A binder for this site on a bacterial methyltransferase type 11 domain-containing protein had to satisfy several kinds of chemistry at once. The target offered a strand whose backbone needed hydrogen-bond partners, nonpolar side chains on helices and loops that could be shielded from water, and charged groups that would be costly to bury unpaired. The structures and outcomes described here are all in silico predictions, with nothing measured.

Target sequence: MVMQLANVVPFGRSFDEYQQMFSLCTSDLSKQILGVGDGPASFNAEATQQGFQVTSIDPVYAFNGAEIQQRFDAVVDDIIDQVKSSPDDWIWSYHQSPEDLRQNREQVLQKFLQDYESGKQAGRYLVGELPNLPFADNQFDLALCSHFLFLYSDHVDEAFHHSAIHEMLRISSEIRIFPLLTLMLEQSSYLDSVMQTFKTSGYAVHLTQVPYELQKGGNQMLVIRQTFPSSPSVTLQ

Starting design, a 72-residue minibinder: SREEREVREEFRRFVRRSVERYERRFKARAEVKLIPFPPPNGDIYIPIILSSPGRGPIVIIEVRISPSPSSR

Modelled complex:
């Protein structure tokens, strides 16, 4: 028997939440997008309904829809009750209240489940996890990593973060990671070293403040983008 | 079995370290809830919920326990 950290997100986020967490503009949405660790988010479903092209990869897609519903039902009351008991631990700039948060998460789950079986048959939901993804080099234009990297810094080490980011940059021209806090609501100690390593390796690397916040201080996104030479050298004959 | 005892002890250490981080960070005693969820494929998924009502945020960490490849 083997014990591993499961990157299985109990709650999913909506298309509108993804737009705010990752600052997605219309030109971003028109690209080939990979969602890494989307869980039961409705981003893929809602984006697809609007004619955008999204693929999602997560270990949770090994479960059927009924099993995913059961996992949500097993935790939702405990999560919302705790949020209600300590409302000052949260920022209510996007969600209006703990009850609004619950309603959002329930609606997101239903949108996801309505799309899930047909989405799997269409190849839009795939089973897999970092740091090794089953995609070709440069298969995507934009990869979005929600609530996994940096968040679990106490459980996966710095070498894992470098390997995972390198893998996402192998398969995508640009990656975005949100949030940059740990589960302990502190900036990840790996953030600075990751940024310096990839800057030194020739990637464009920057932090962007975003309008989405629920966890205090979780309002920044990391962007890493491949840089390309402008054109081939012209050799005079 | 010996393998089961080793995984159980590893899981206990994992939970203890997670509790220690939480209590140090939020200066509050952590309440721990385990919700084992065995799917049909033989893997066991265990959400570990840490909370301190009125004192600290909810934190959820999930572990997956899988059968050994040699025992399949």
């Amino acid at each position: 028997m083997v014990m591993q950290l499961a990157n299985v997100v109990p709650f999913g986020r909506s298309f509108d939440e993804y737009q705010q967490m990752f600052s997605l503009c219309t030109s971003d949405l028109s690209k080939q997008i990979l969602g890494v660790g989307d869980g039961p988010a409705s981003f893929n479903a809602e984006a697809t309904q609007q004619g955008f092209q999204v693929t999602s990869i997560d270990p949770v897609y090994a479960f059927n829809g009924a099993e995913i519903q059961q996992r949500f039902d097993a935790v939702v009351d405990d999560i919302i009750d705790q949020v209600k008991s300590s409302p000052d631990d949260w920022i209510w700039s996007y969600h209006q209240s703990p009850e609004d948060l619950r309603q959002n998460r329930e609606q997101v789950l239903q949108k996801f489940l309505q799309d899930y079986e047909s989405g799997k048959q269409a190849g839009r939901y795939l089973v897999g996890e970092l740091p090794n993804l089953p995609f070709a080099d440069n298969q995507f234009d934009l990869a979005l990593c929600s609530h996994f990297l940096f968040l679990y810094s106490d459980h996966v080490d710095e070498a894992f973060h470098h390997s995972a980011i390198h893998e996402m940059l192998r398969i995508s021209s640009e990656i975005r990671i949100f949030p940059l806090l740990t589960l302990m609501l502190e900036q990840s100690s790996y953030l600075d070293s990751v940024m310096q390593t990839f800057k030194t390796s020739g990637y464009a690397v920057h932090l962007t403040q975003v309008p989405y916040e629920l966890q205090k201080g979780g309002n920044q996104m990391l962007v890493i983008r491949q840089t390309f030479p402008s054109s081939p050298s012209v050799t005079l004959q | 079995s010996r393998e089961e005892r080793e995984v159980r002890e590893e899981f206990r250490r994992f939970v203890r370290r997670s509790v220690e981080r939480y209590e140090r960070r939020f200066k509050a005693r952590a309440e721990v809830k385990l919700i084992p969820f065995p799917p049909p494929n033989g893997d066991i998924y265990i959400p570990i919920i840490l909370s301190s009502p009125g004192r600290g945020p909810i934190v959820i960490i999930e572990v997956r326990i899988s059968p050994s490849p040699s025992s399949r």

The binder had a long helix and four strands. Its fourth strand paired with the backbone of target V2, Q4 and A6, while its helix ran from target M1 and M3 to the loops bearing D154 and M184. Its other strands and loops met the target's helices, from F63 to Q82. Each candidate was made from, and compared with, the best design so far, called the incumbent. Swaps always refer to binder residues.

The grip of the V7L/E31R/G56L variant on the target was predicted to loosen greatly. The longer L7 reached target M3 as well as M1, position 31 stayed out of steady contact, and L56 kept the backbone hydrogen bond to target Q82. Elsewhere, binder R55 gained a salt bridge to target D88, but binder Y22, F26 and Y45 came away from target M184, L185 and V8, respectively. Giving a loop glycine a side chain may have shifted the fit, though no swap was tested alone.

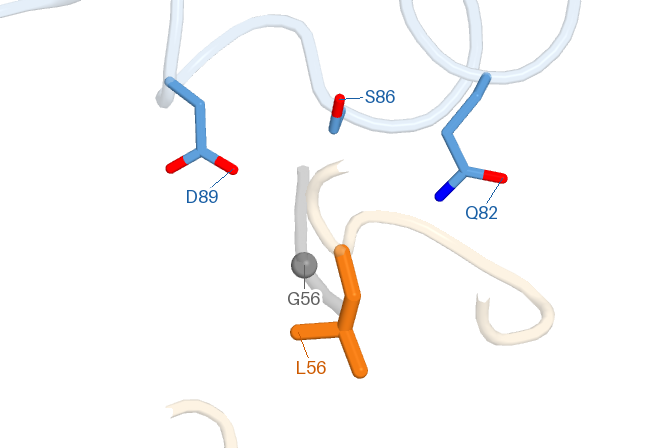
G56L near target Q82, S86 and D89, with the old side chain in gray, the new one in orange and target residues in blue. Throughout, dashed lines are the polar contacts of just the one model drawn; the text follows the consensus of the predictions, so the two can differ.

In our computational screen, S51L/S52G was predicted to weaken binding. L51 still rested against target Q82, G52 kept its backbone hydrogen bond to that residue, and binder E4 picked up target M1. These contacts did not explain the decline, although a glycine at 52 could have made the loop too flexible.

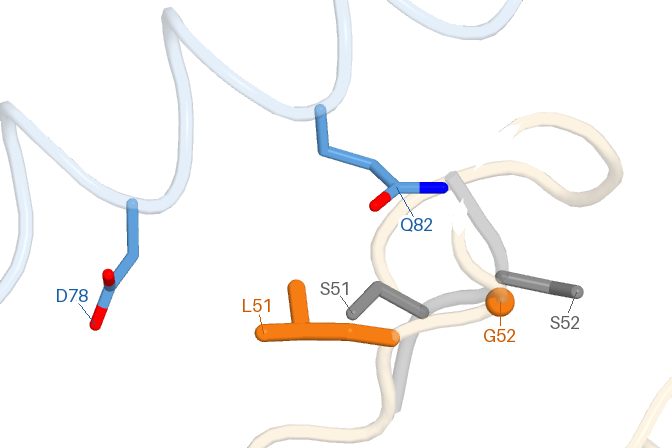
S51L/S52G near target D78 and Q82.

The model suggested that P47D left affinity for the target far lower than before. P47, in the third strand, had made no steady contact with the target, yet the aspartate variant could not be docked with confidence. With no lost contact to blame, the cause may have been the added charge or the removal of proline's restraint on the backbone.

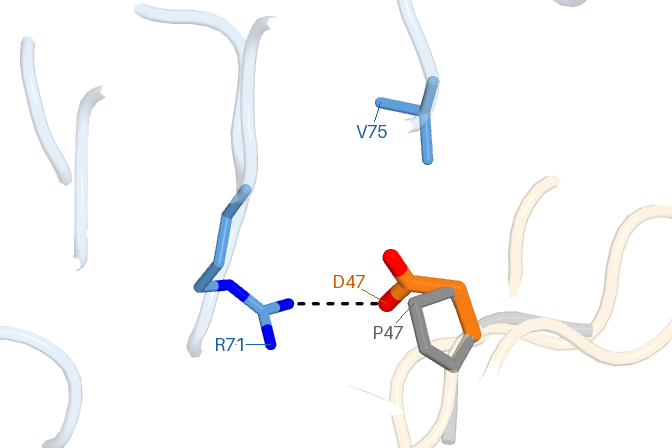
P47D near target R71 and V75.

Predicted binding by the I35Y/S66T variant trailed that of the incumbent by a wide margin, and no reliable complex emerged. Binder I35 had lain against target A74, and S66 had paired with target V2 through its backbone. Threonine generally suits strands, so crowding by the large tyrosine seemed the likelier cause, but this candidate could not separate the two.

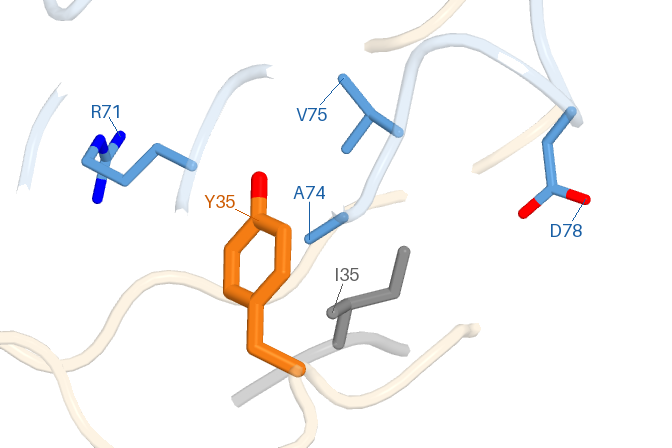
I35Y near target R71, A74, V75 and D78, with the variant laid onto the earlier design's pose.

Set against the incumbent, F14L/R21F/E62M was computed to bind much more weakly, with its placement uncertain. Binder F14 had covered target M3 and H155, R21 had formed a salt bridge and a hydrogen bond with target D154, and E62 had paired with target R71. The swaps shrank a hydrophobic contact and removed both of those charge partners together, so the responsibility could not be divided.

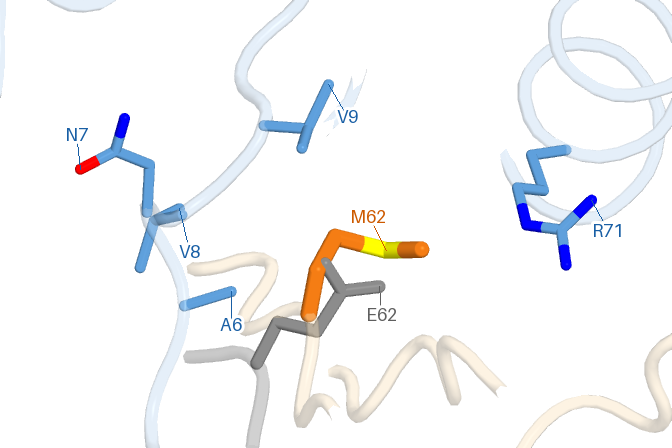
E62M near target A6, N7, V8, V9 and R71.

For Y22R/R55Q, the modelled grip slackened sharply, leaving no trustworthy binding arrangement. Binder Y22 had leaned on target M184, whereas R55 had only grazed target D89. A charged arginine would be a poor substitute for an aromatic ring beside methionine, but the loop swap may also have contributed.

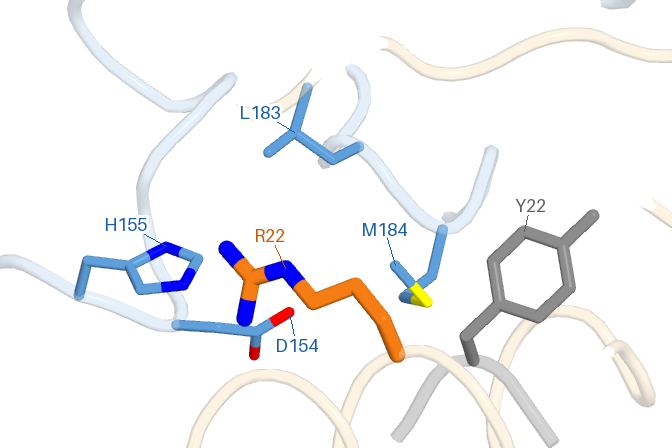
Y22R near target D154, H155, L183 and M184, with the variant laid onto the earlier design's pose.

Our screen predicted that S18N would weaken binding severely. The small serine on the binder's helix had just brushed target H155, and with asparagine there the model could not settle on a complex. Because this swap came alone, it suggested that the position had little room for a larger polar group, however light its contact had looked.

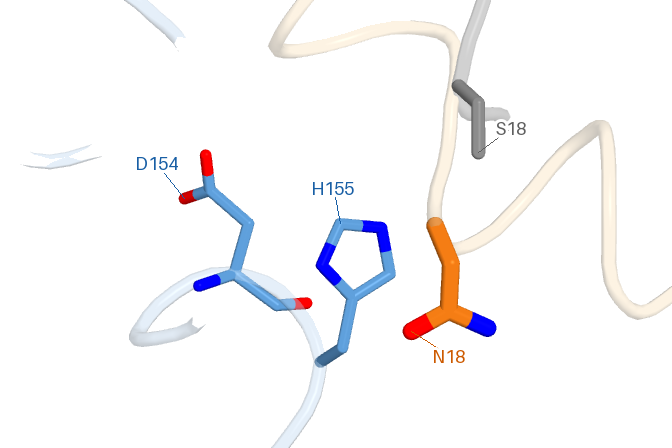
S18N near target D154 and H155, with the variant laid onto the earlier design's pose.

According to the model, F26W left affinity well below its previous level. Tryptophan touched target M184 and L185 just as phenylalanine had, and binder P69 gained contact with target V2. However, binder V59 lost target M184, and binder K33 no longer packed against target D78. The larger ring may have pushed neighboring parts of the interface out of place.

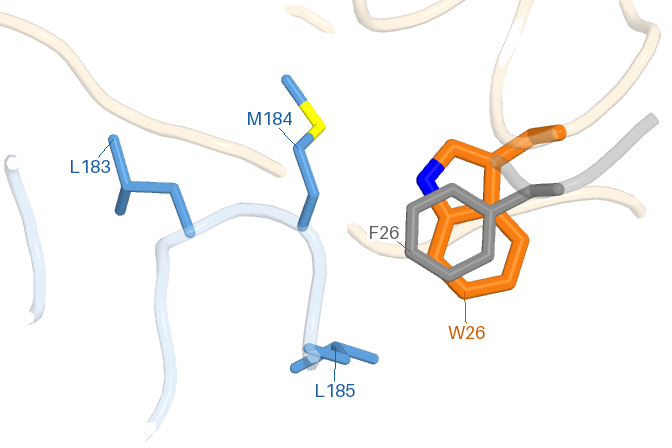
F26W near target L183, M184 and L185.

The S52R variant fell far behind the incumbent in predicted binding and had no dependable docked position. Binder S52 had bonded to target Q82 through its backbone, which arginine could in principle also have done. Since glycine had kept that bond in an earlier candidate, the trouble plausibly lay in fitting a long, charged side chain into this loop.

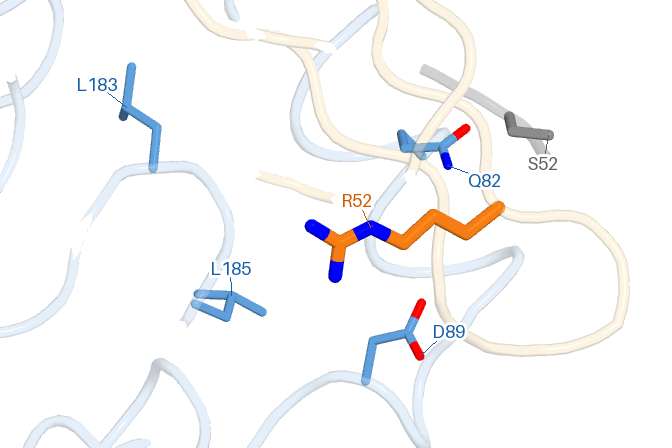
S52R near target Q82, D89, L183 and L185, with the variant laid onto the earlier design's pose.

I58L/E62T/S68V, compared with the incumbent, came out much weaker in the prediction and could not be placed reliably. Binder I58 had nestled among target I79, Q82 and W90. E62 had touched target A6 and V8 besides pairing with R71, and S68 had hydrogen-bonded to the backbone of target M1. Leucine changed the shape of a hydrophobic contact, threonine removed a charge and valine removed a hydroxyl, and any of these might have mattered.

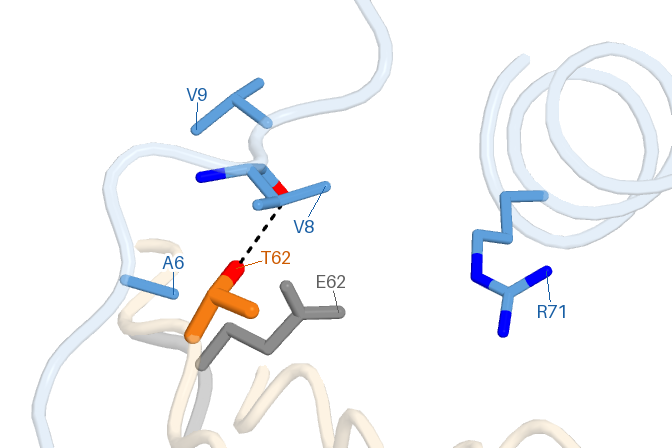
E62T near target A6, V8, V9 and R71.

With P39A, the predicted hold on the target tightened, and this candidate became the incumbent. Alanine, in the binder's second strand, kept proline's contact with target F63. Binder E4 gained target M1, while binder R21 lost its hydrogen bond to the backbone of target D154. That exchange hardly explained the gain. Alanine restores a backbone NH and relaxes proline's geometry, so it may have let the strand sit more comfortably.

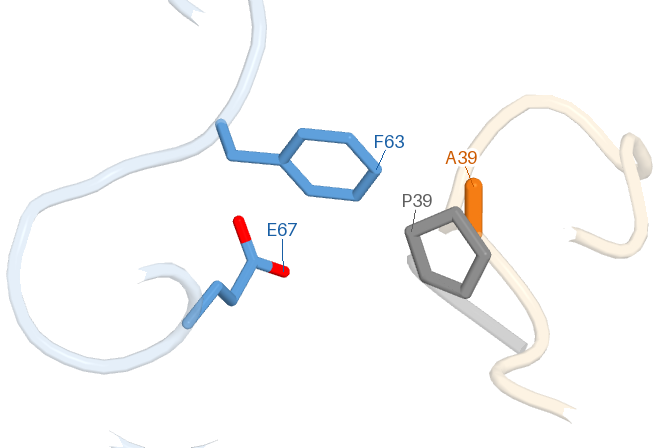
P39A near target F63 and E67.

In the screen, E3Y/P53H/R64S was predicted to reduce binding. Y3 found target V2, and H53 remained as marginal to target Q82 and S85 as proline had been. S64 preserved the backbone pairing with target Q4 but lost arginine's side-chain hydrogen bond to it and the salt bridge to target E129. Those polar losses offered a reasonable explanation, though the other swaps and the loss of binder F37's contact with target A74 clouded it.

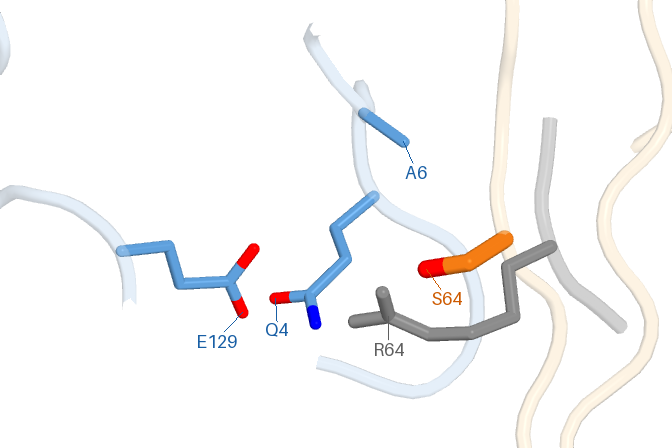
R64S near target Q4, A6 and E129.

The model put the affinity of G54L/E62F/R64H far below the incumbent's. L54 lost the backbone hydrogen bond that glycine had made to target S85. F62 spread over target V8, P10 and I79, and H64 reached target F63, but the salt bridges to target R71 and E129 disappeared. Binder I35, A39 and Y45 also lost contact with target A74, F63 and A6, respectively. The added bulk seemed to displace existing packing, so new hydrophobic contacts were no guarantee of a better fit.

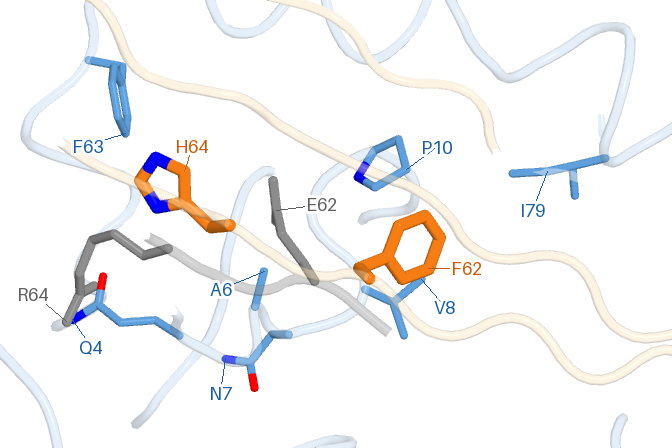
E62F/R64H near target Q4, A6, N7, V8, P10, F63 and I79.

Predicted binding by the E4Q/E62T/S66T variant surpassed that of the incumbent, and all three swaps were carried forward. Binder Q4 still touched target M1, while T62 and T66 maintained the backbone pairing with target A6 and V2. Binder F37 left target Q70 and A74 and, along with binder P40, gained target F63. The salt bridge to target R71 was gone, so it was evidently dispensable here. Threonine's preference for strands may have steadied the paired edge, though no swap could take sole credit. Both threonines had appeared in earlier losing candidates, which now cast more suspicion on their companions, I35Y and I58L/S68V.

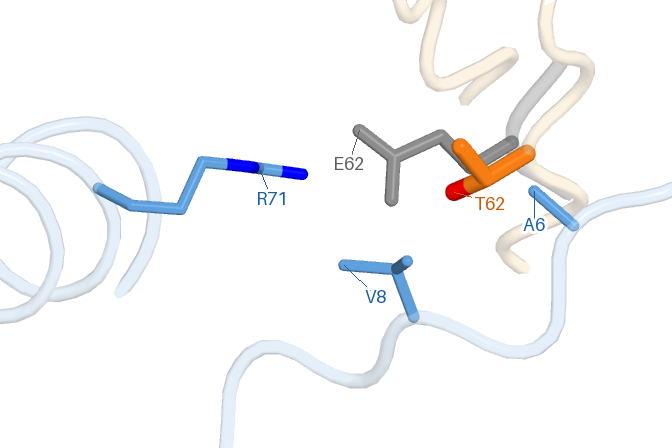
E62T near target A6, V8 and R71.

Relative to the incumbent, A28V/I58P was computed to bind more strongly, and it took over. Position 28 made no steady target contact before or after. P58 retained target I79 and Q82 and added V83 and W90. Binder Y22 and I49 regained target M184 and V75, and binder R55 formed a backbone hydrogen bond to target Q82, although G54 lost its bond to target S85. Proline may have fixed the loop in a shape suited to this hydrophobic patch, but an indirect contribution from V28 could not be excluded.

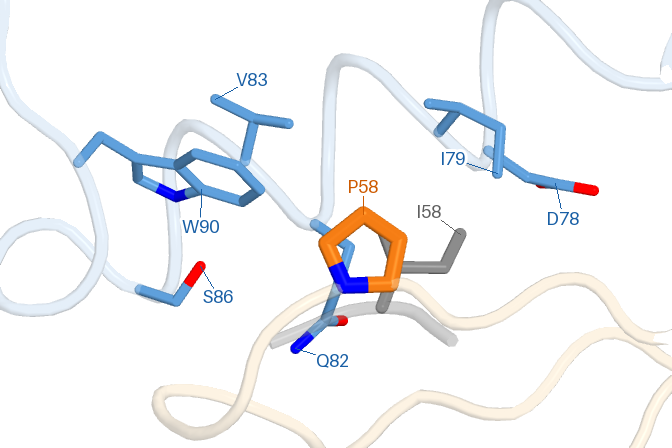
I58P near target D78, I79, Q82, V83, S86 and W90.

The grip of the R55S variant was predicted to loosen markedly. Binder R55 had made backbone hydrogen bonds to target Q82 and S85, whereas serine only skimmed target S86 and D89. The hydrogen bond from binder S18 to target H155 vanished too. Arginine's side chain probably helped position the loop, since its removal cost bonds made by the main chain.

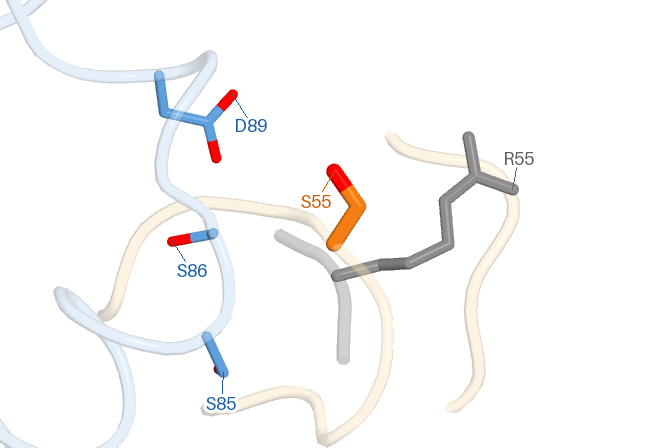
R55S near target S85, S86 and D89.

The best design overall therefore carried E4Q/A28V/P39A/I58P/E62T/S66T. It had a confidently modelled interface and was predicted to bind far better than the starting design.

Final design: SREQREVREEFRRFVRRSVERYERRFKVRAEVKLIPFPAPNGDIYIPIILSSPGRGPPVIITVRITPSPSSR

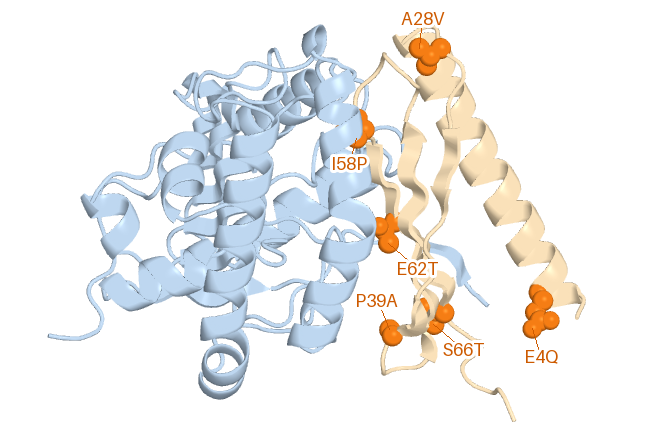
The whole final complex, with the target in pale blue, the binder in pale orange and the side chains that differ from the start as orange spheres.

Taken together, the predictions favored a binder whose strand paired with target V2, Q4 and A6 through positions 66, 64 and 62. Threonine suited 62 and 66, and arginine at 64 reached target E129. On the binder's helix, they favored keeping F11 and F14 over target M3, a small serine at 18 beside target H155, arginines at 21 and 25 for target D154 and E186, and Y22 and F26 against target M184, with F26 also on L185. Binder F37, A39, P40 and Y45 covered target F63. The loop facing target Q82 did best with S52, R55, its glycines intact, and P58 against target I79, V83 and W90. Several of these preferences rested only on grouped swaps or on contacts never varied. The clearest things to avoid, each tested alone, were asparagine at 18, tryptophan at 26, aspartate at 47, arginine at 52, and shortening R55 to serine.